Client: How does a binder grip a surface as charged and polar as that of General stress protein CsbD from Myroides? Burying such groups strips away their water, and something has to repay that cost.

The target is: MNNNQRLEVVKISNWDESSKKLKEQFSQLTDVDLKYEVGRENDLLNRLEKKMNKKRSEVIDLINKYEKQSKV

The starting nanobody is: QVQLQESGGGLVQAGGSLRLSCAASGRTFSSAEMGWFRQAPGKEREFVAAVTSDGSSTYNADSVKGRFTISRDNAKNTVSLQMNSLKPEDTAVYYCAASIWIASRDVFLLYWGQGTQVTVSS

Predicted starting complex, target first:
């Protein structure tokens, strides 16, 4: 018996710097791919998964990792 | 604090149609991007379709473009997926999902329902 509602958290407090780090690591990413708009979060993640050829969980992990590194 | 309940799954022959429904509860439904994902046996969960919080835009995975239509009814707190021209490769568990921006924490949250089985026979 599984109560199956799941929650994932994505940190975007310094998205400008985090997205730069993603772009540096994944040169196929463009500014359009990295555009974040409130209310279109799945669109962002879908573009990144496709371009980076990674699972959603891996994309989220990288975003959260770079958000930590991007704090100034 | 969003709870999601899917319904409308079942068995259908190839070429047929099904309509999935998702009832959402919680005080932030009108601010959430709503969507559908699916997971076939042995595969990763994949994006199917989403609709923006105000309903102004929809977008679909390439594999379902032209066949599936997402819609939302903010007065009833529901989101629906109309699936036409179904193929055996559409067989999967379909999950309703919500994405909610939390300004005070600078995060967005991704919530998932329990899923509903869709089986398309040849």
């Amino acid at each position: 018996m599984n109560n199956n509602q799941r929650l994932e958290v994505v940190k975007i407090s310094n998205w400008d710097e985090s997205s730069k780090k993603l772009k540096e690591q994944f040169s196929q990413l463009t500014d359009v791919d990295l555009k974040y708009e409130v209310g279109r979060e799945n669109d962002l993640l879908n573009r990144l998964e496709k371009k980076m050829n990674k699972k959603r969980s891996e994309v989220i992990d990288l975003i959260n990792k770079y958000e930590k590194q991007s704090k100034v | 604090q969003v709870q999601l309940q899917e319904s409308g799954g079942g068995l259908v022959q190839a070429g047929g149609s099904l309509r999935l429904s998702c009832a959402a509860s919680g005080r932030t439904f009108s601010s959430a991007e709503m969507g559908w994902f699916r997971q076939a046996p042995g595969k990763e969960r994949e994006f199917v379709a989403a609709v923006t919080s105000d309903g102004s835009s929809t977008y679909n995975a390439d594999s379902v473009k032209g066949r599936f239509t997402i819609s939302r009814d903010n007065a009833k707190n529901t989101v629906s997926l109309q699936m036409n021209s179904l193929k055996p490769e559409d067989t999967a568990v379909y999950y309703c999902a919500a994405s909610i921006w939390i300004a005070s924490r600078d995060v967005f949250l991704l919530y998932w329902g329990q899923g509903t089985q869709v089986t398309v026979s040849s």

Consultant: The usual repayment is well-aligned hydrogen bonds and close packing against whatever nonpolar surface is available. All the structures and binding outcomes here are computed, not measured. Numbering runs sequentially along each chain, without an antibody scheme, and each variant is compared with its parent, the best design so far.

Client: Could you tell me whether F108L, in the binder's CDR3 loop, makes it a weaker binder?

Consultant: Yes, it is predicted to be weaker. Leucine replaces a flat aromatic ring with a smaller, branched side chain. Neither the starting design nor this variant has a reliable placement on the target, so no particular contact can be blamed. F108 stays.

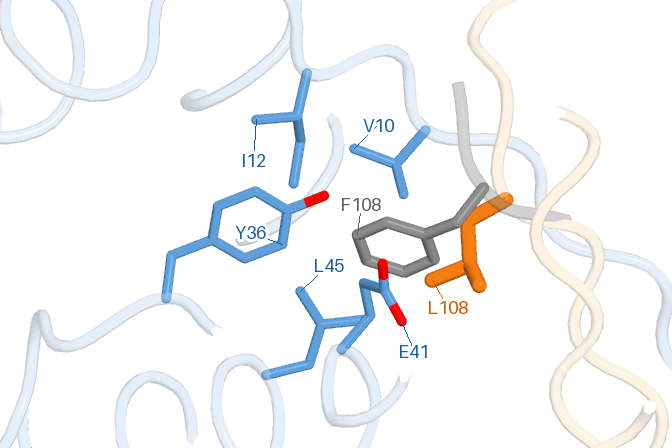
F108L, with the old side chain in gray, the new one in orange, and target V10, I12, Y36, E41 and L45 in blue. Throughout, dashed lines are the polar contacts of just the one model drawn; some don't hold up in repeat predictions, and the text doesn't count them.

Client: Might the D106L variant, also in CDR3, be expected to bind more poorly?

Consultant: Yes, poorer binding is expected. The mutation trades a negative charge for a hydrophobic group, but the complex remains too uncertain for contacts to explain the result. The parent is unchanged.

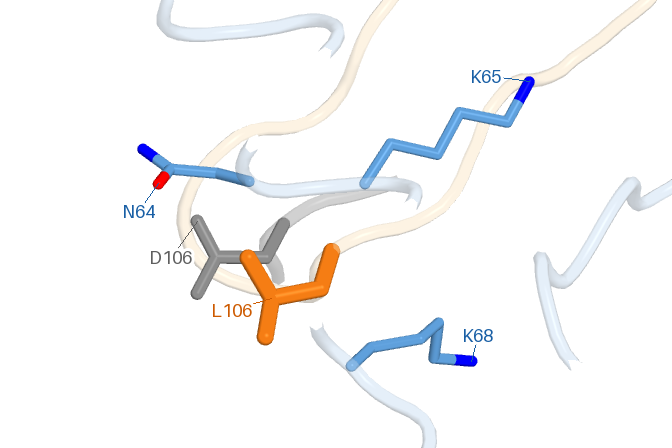
D106L, with the old binder laid onto the new pose, beside target N64, K65 and K68.

Client: In which direction does D106K push binding?

Consultant: Sharply upward in the prediction, and this variant becomes the parent. Where there was no dependable pose, the backbone of binder K106 now hydrogen-bonds to the backbone of target I12 and S13, just past a strand, and the residue rests against S13. Those bonds do not require lysine, so its advantage may be indirect. Since leucine does not help, merely removing the acid seems insufficient; a positive or long, flexible side chain may suit this loop better.

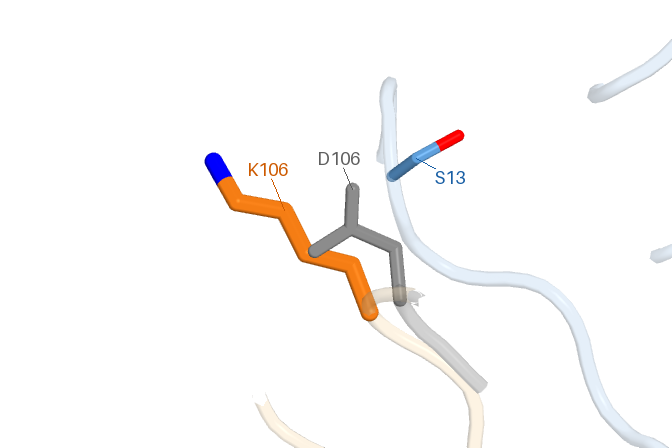
D106K beside target S13.

Client: I wonder whether L109F, further along CDR3, weakens binding.

Consultant: Yes, predicted binding is far weaker, so leucine stays. In the parent, L109 lies against L7 and V9 on the target strand, while the phenylalanine variant has no trustworthy pose. Both side chains are hydrophobic, which suggests that the ring's size or shape is the difficulty.

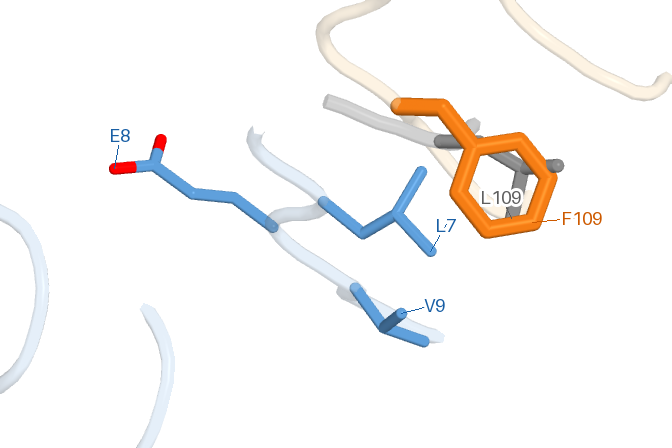
L109F with target L7, E8 and V9.

Client: Should we expect poorer binding from L110I, next door?

Consultant: No, it is expected to bind far better, and it joins D106K in the parent. Binder L110 makes a main-chain hydrogen bond with target E8 and packs against E8 and V10. I110 keeps the bond without that steady packing, so the contacts do not explain the gain. One possibility is that isoleucine, branched at its beta carbon, favors the extended backbone needed to pair with a strand.

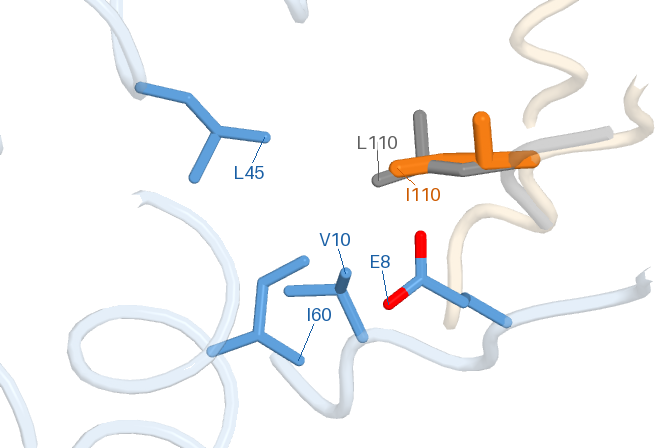
L110I with target E8, V10, L45 and I60.

Client: With I110 in place, which way does L109F move binding?

Consultant: Steeply downward in the model, and it is not kept. The parent's L109 still contacts target L7 and V9, and phenylalanine again leaves the binder without a convincing placement. Changing the neighbor apparently does nothing to accommodate the ring.

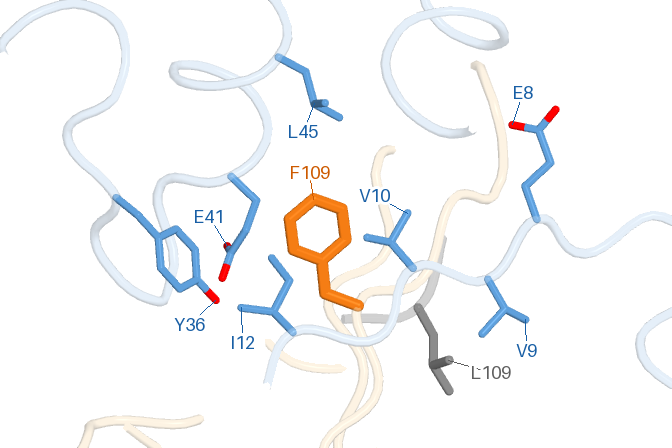
L109F with target E8, V9, V10, I12, Y36, E41 and L45.

Client: Does W101Y, earlier in CDR3, make a weaker binder?

Consultant: Not weaker, just about equivalent by prediction. Binder W101 lies against target I12, Y36 and V38. Tyrosine keeps I12 and V38 but gives up Y36, so a smaller aromatic seems to cover enough of this patch. With no clear gain, the parent retains tryptophan.

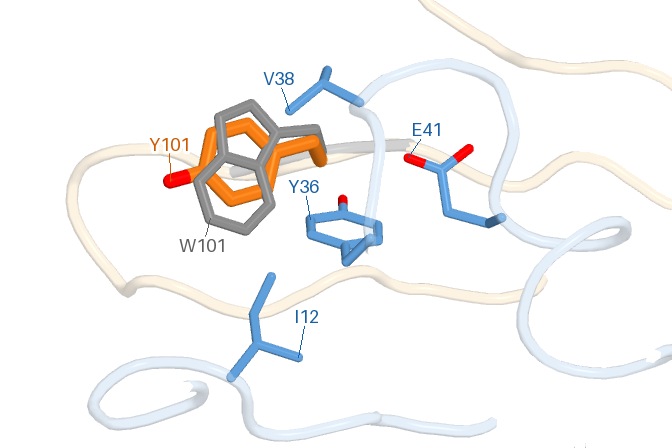
W101Y with target I12, Y36, V38 and E41.

Client: Might the CDR3 charge reversal R105E bind more poorly?

Consultant: No, modelled binding is similar. Arginine and glutamate alike only graze target S13, which probably explains why the sign of the charge matters so little here. R105 is retained.

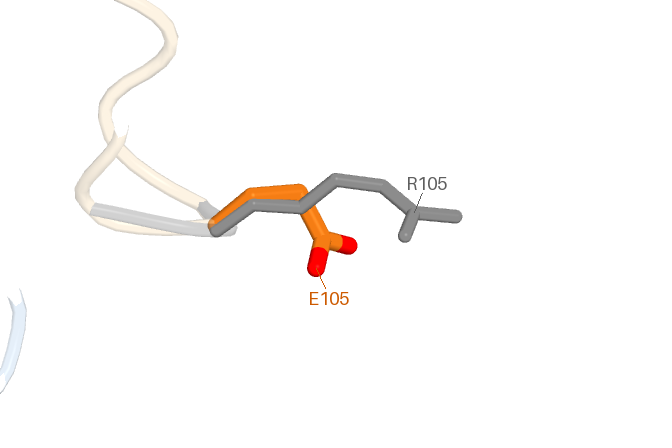
R105E, with no target residue close enough to be drawn.

Client: In which direction does S31R, in CDR1, push binding?

Consultant: Far downward, according to the prediction, so serine stays. Neither residue keeps a consistent contact with the target. The losses appear in CDR2, where binder T52 stops packing against target R40 and binder S53 loses its backbone hydrogen bond to target G39. The bulky, charged arginine may disturb the neighboring loop.

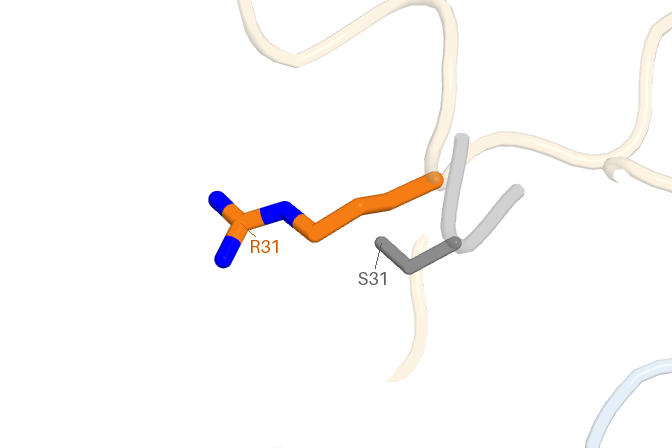
S31R, with no target residue near enough to show.

Client: Can you tell me if E33N, also in CDR1, weakens the binder?

Consultant: Yes, it is predicted to be much weaker and is set aside. Binder E33 fits against target G39, R40 and N42, hydrogen-bonding to the backbone of E41 and N42 and to the N42 side chain, despite the like charge of E41 nearby. Asparagine merely brushes target V38 and E41, and the pose shifts. Binder S99 gains a hydrogen bond to E41, but framework F37 leaves target R56, and framework E44 loses its packing and salt bridge with target K55. Glutamate's reach and charge plausibly suit the start of this helix, where backbone NH groups lack partners.

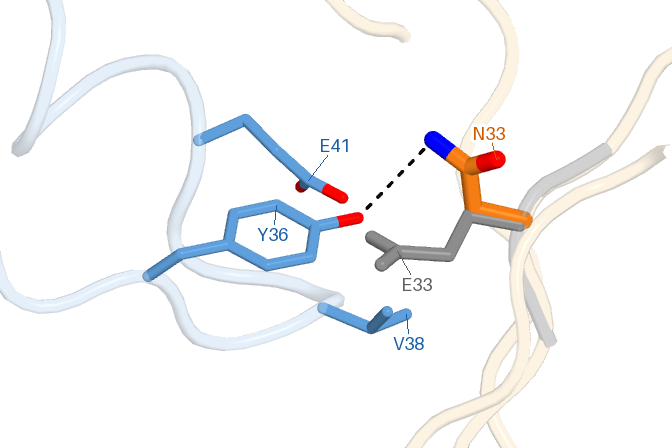
E33N, with the old binder laid onto the new pose, beside target Y36, V38 and E41.

Client: Would S53P, in CDR2, be expected to bind less well?

Consultant: Yes, far poorer binding is expected, and the parent stands. Binder S53 hydrogen-bonds to target G39, backbone to backbone, whereas the proline variant has no reliable pose. Proline lacks an amide hydrogen and restricts backbone angles, either of which could spoil that close approach.

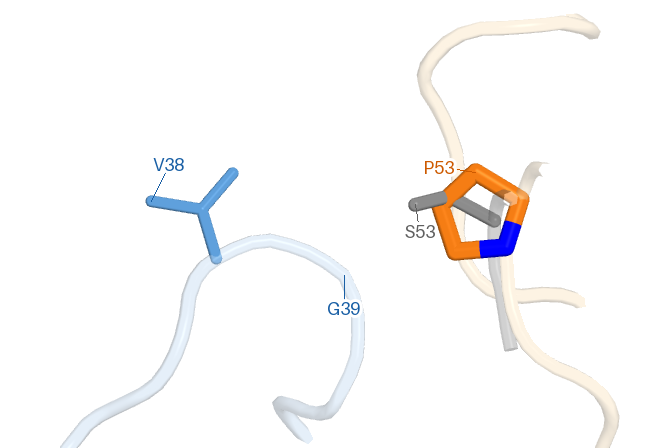
S53P laid onto the earlier design's pose, with target V38 and G39.

Client: Where does S57K, in the same loop, take binding?

Consultant: A long way down in the model, so it is dropped. Binder S57 hydrogen-bonds to target R40, which lysine hardly touches, and the salt bridge from binder E44 to target K55 also disappears. A hydroxyl can accept a hydrogen bond from arginine, while a charged lysine cannot and probably repels it.

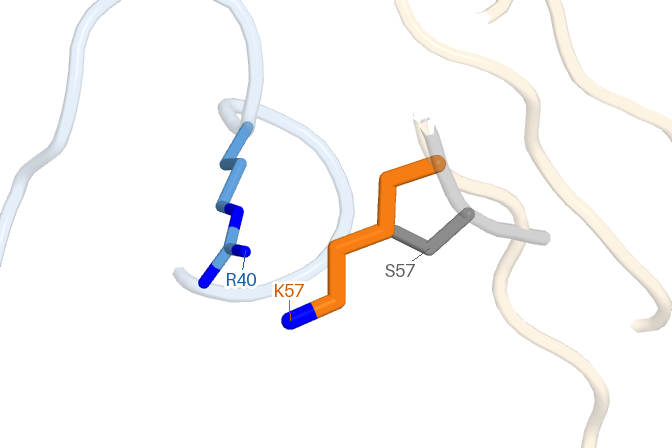
S57K beside target R40.

Client: I wonder whether L109R, back in CDR3, gives a weaker binder.

Consultant: Yes, a far weaker one by prediction, and leucine remains. Its packing against target L7 and V9 gives way to a complex with no well-defined arrangement. Arginine would bring a charge to a nonpolar patch. Taken with phenylalanine, this suggests that the position needs both hydrophobicity and modest size.

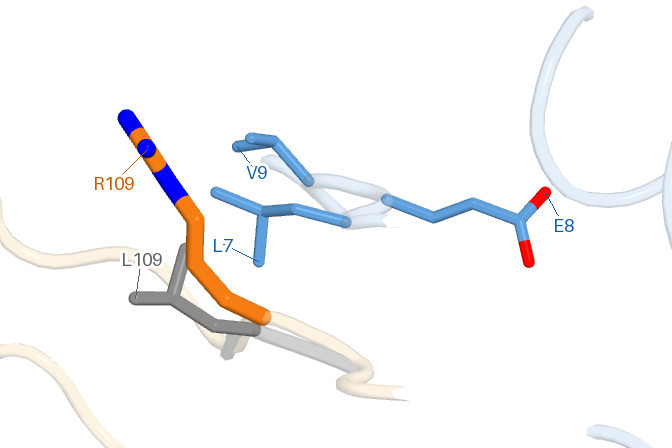
L109R laid onto the earlier design's pose, with target L7, E8 and V9.

Client: Might Y111I, at the end of CDR3, bind more poorly?

Consultant: Yes, much poorer binding is expected, so tyrosine stays. Binder Y111 rests on target L7, but isoleucine contacts Q5 instead, and the backbone of binder V2 gains a hydrogen bond to Q5. Meanwhile, binder E44 loses its salt bridge to target K55, and binder S53 its backbone bond to target G39. The ring may help hold an orientation that lets those distant contacts form.

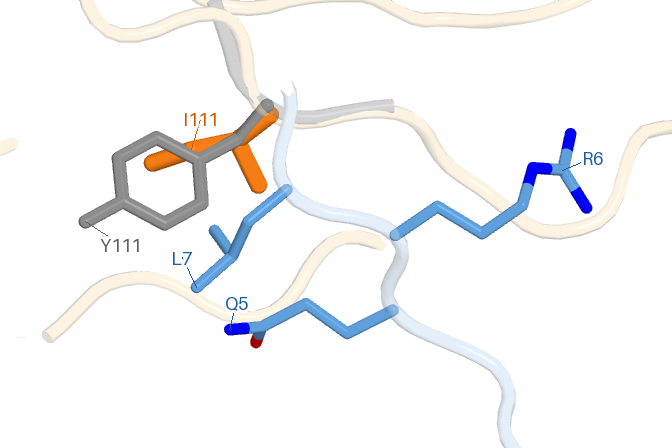
Y111I, with the old binder laid onto the new pose, beside target Q5, R6 and L7.

Client: Which way does A50T, in CDR2, push binding?

Consultant: Strongly downward in the prediction, and alanine is kept. Binder A50 sits against target N42, while the threonine variant cannot be placed with confidence. There may be room for a methyl group here and little more.

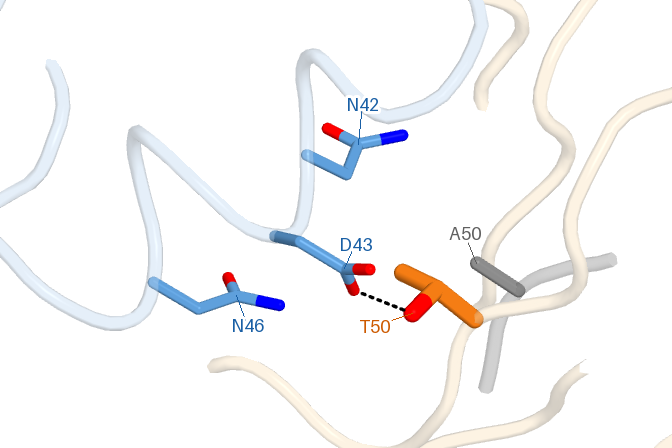
A50T with target N42, D43 and N46.

Client: Could you tell me whether F108Y, in CDR3, weakens binding?

Consultant: Yes, predicted binding is far weaker, so phenylalanine stays. Binder F108 pairs its backbone with target V10 and nestles among V10, I12, Y36, E41 and L45. The tyrosine variant has no dependable pose. Its added hydroxyl may lack room or a partner in this largely nonpolar pocket, and the earlier loss with leucine suggests that the ring matters too.

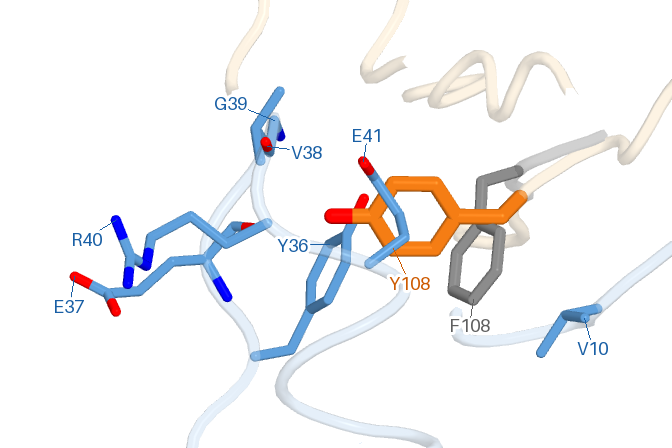
F108Y laid onto the earlier design's pose, with target V10, Y36, E37, V38, G39, R40 and E41.

Client: Might A50N, in CDR2, be expected to bind more poorly?

Consultant: Yes, far more poorly as modelled, so the parent is unchanged. Like alanine, asparagine contacts target N42, and it adds a hydrogen bond to D43. However, binder F47 and Y59 lose their packing on N42, and binder S53 loses its backbone bond to target G39. Binder E33 now presses against target E41 and lies near the like charge of D43. The larger side chain seems to buy its hydrogen bond at the expense of the surrounding fit.

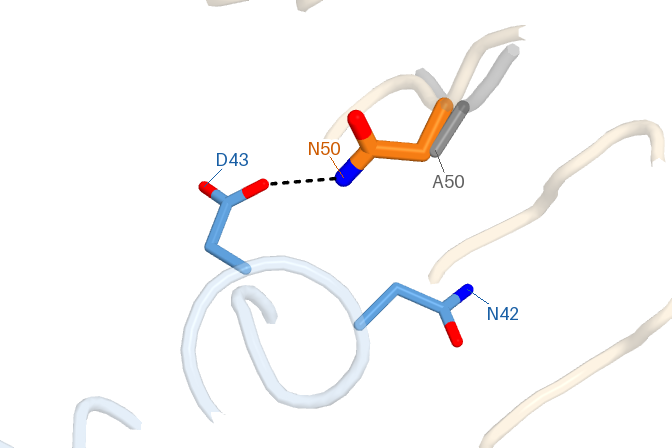
A50N with target N42 and D43.

Client: In which direction does E33D, in CDR1, move binding?

Consultant: Far downward by prediction, and glutamate is retained. Binder E33 hydrogen-bonds to target E41 and N42, whereas the aspartate variant finds no reliable placement. Aspartate keeps the charge but is one carbon shorter, so charge alone seems insufficient without the reach.

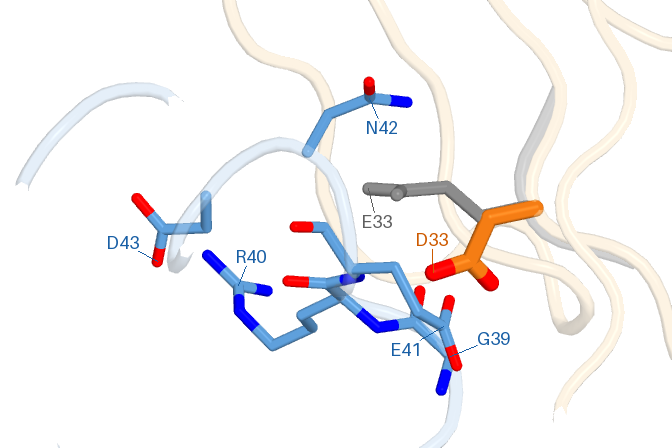
E33D laid onto the earlier design's pose, with target G39, R40, E41, N42 and D43.

Client: Does S53T, in CDR2, make a weaker binder?

Consultant: Yes, it is computed to be much weaker, so serine stays. The backbone bond between binder S53 and target G39 is lost, and threonine only skims G39. Its extra methyl group may crowd the approach or, like proline, favor a different loop shape.

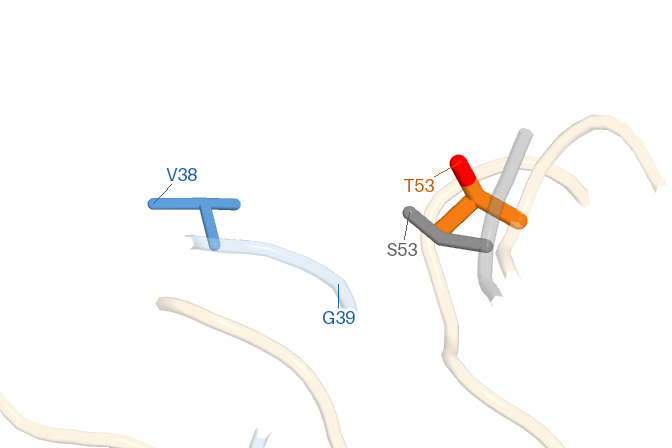
S53T with target V38 and G39.

Client: Which design comes out best overall?

Consultant: The one carrying D106K and L110I. It is predicted to bind far better than the starting nanobody, with moderate confidence in its interface.

Its sequence is: QVQLQESGGGLVQAGGSLRLSCAASGRTFSSAEMGWFRQAPGKEREFVAAVTSDGSSTYNADSVKGRFTISRDNAKNTVSLQMNSLKPEDTAVYYCAASIWIASRKVFLIYWGQGTQVTVSS

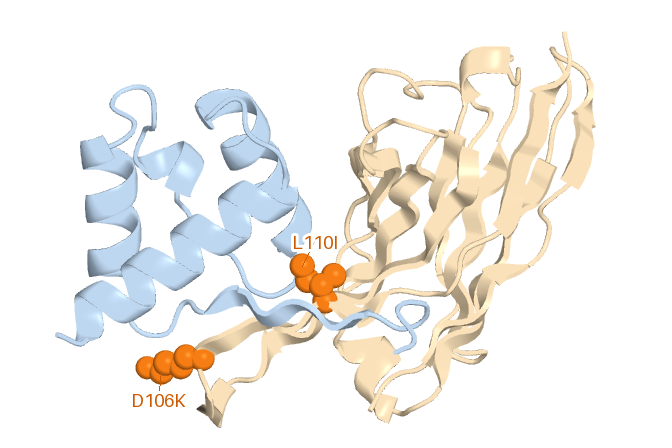
The whole final complex, with the target in pale blue, the binder in pale orange, and the side chains from D106K and L110I as orange spheres.

Client: What, then, does this target want from a binder?

Consultant: The predictions favor a CDR3 that runs alongside the target from R6 to S13, with backbone hydrogen bonds from binder K106, F108, I110 and framework W112. They prefer lysine at 106, isoleucine at 110, phenylalanine in the pocket at 108, leucine at 109 and tyrosine at 111. Either tryptophan or tyrosine serves at 101, and 105 tolerates either charge.

Around target G39 to D43, they favor glutamate at binder position 33 to reach the start of the helix, alanine at 50, and serines at 53 and 57. Framework F37 and E44 extend the interface to target R56 and K55. The changes to avoid are added bulk at 50, 53, 108 or 109, proline at 53, a shorter side chain at 33, loss of the ring at 108 or 111, and long, positive side chains at 31, 57 or 109.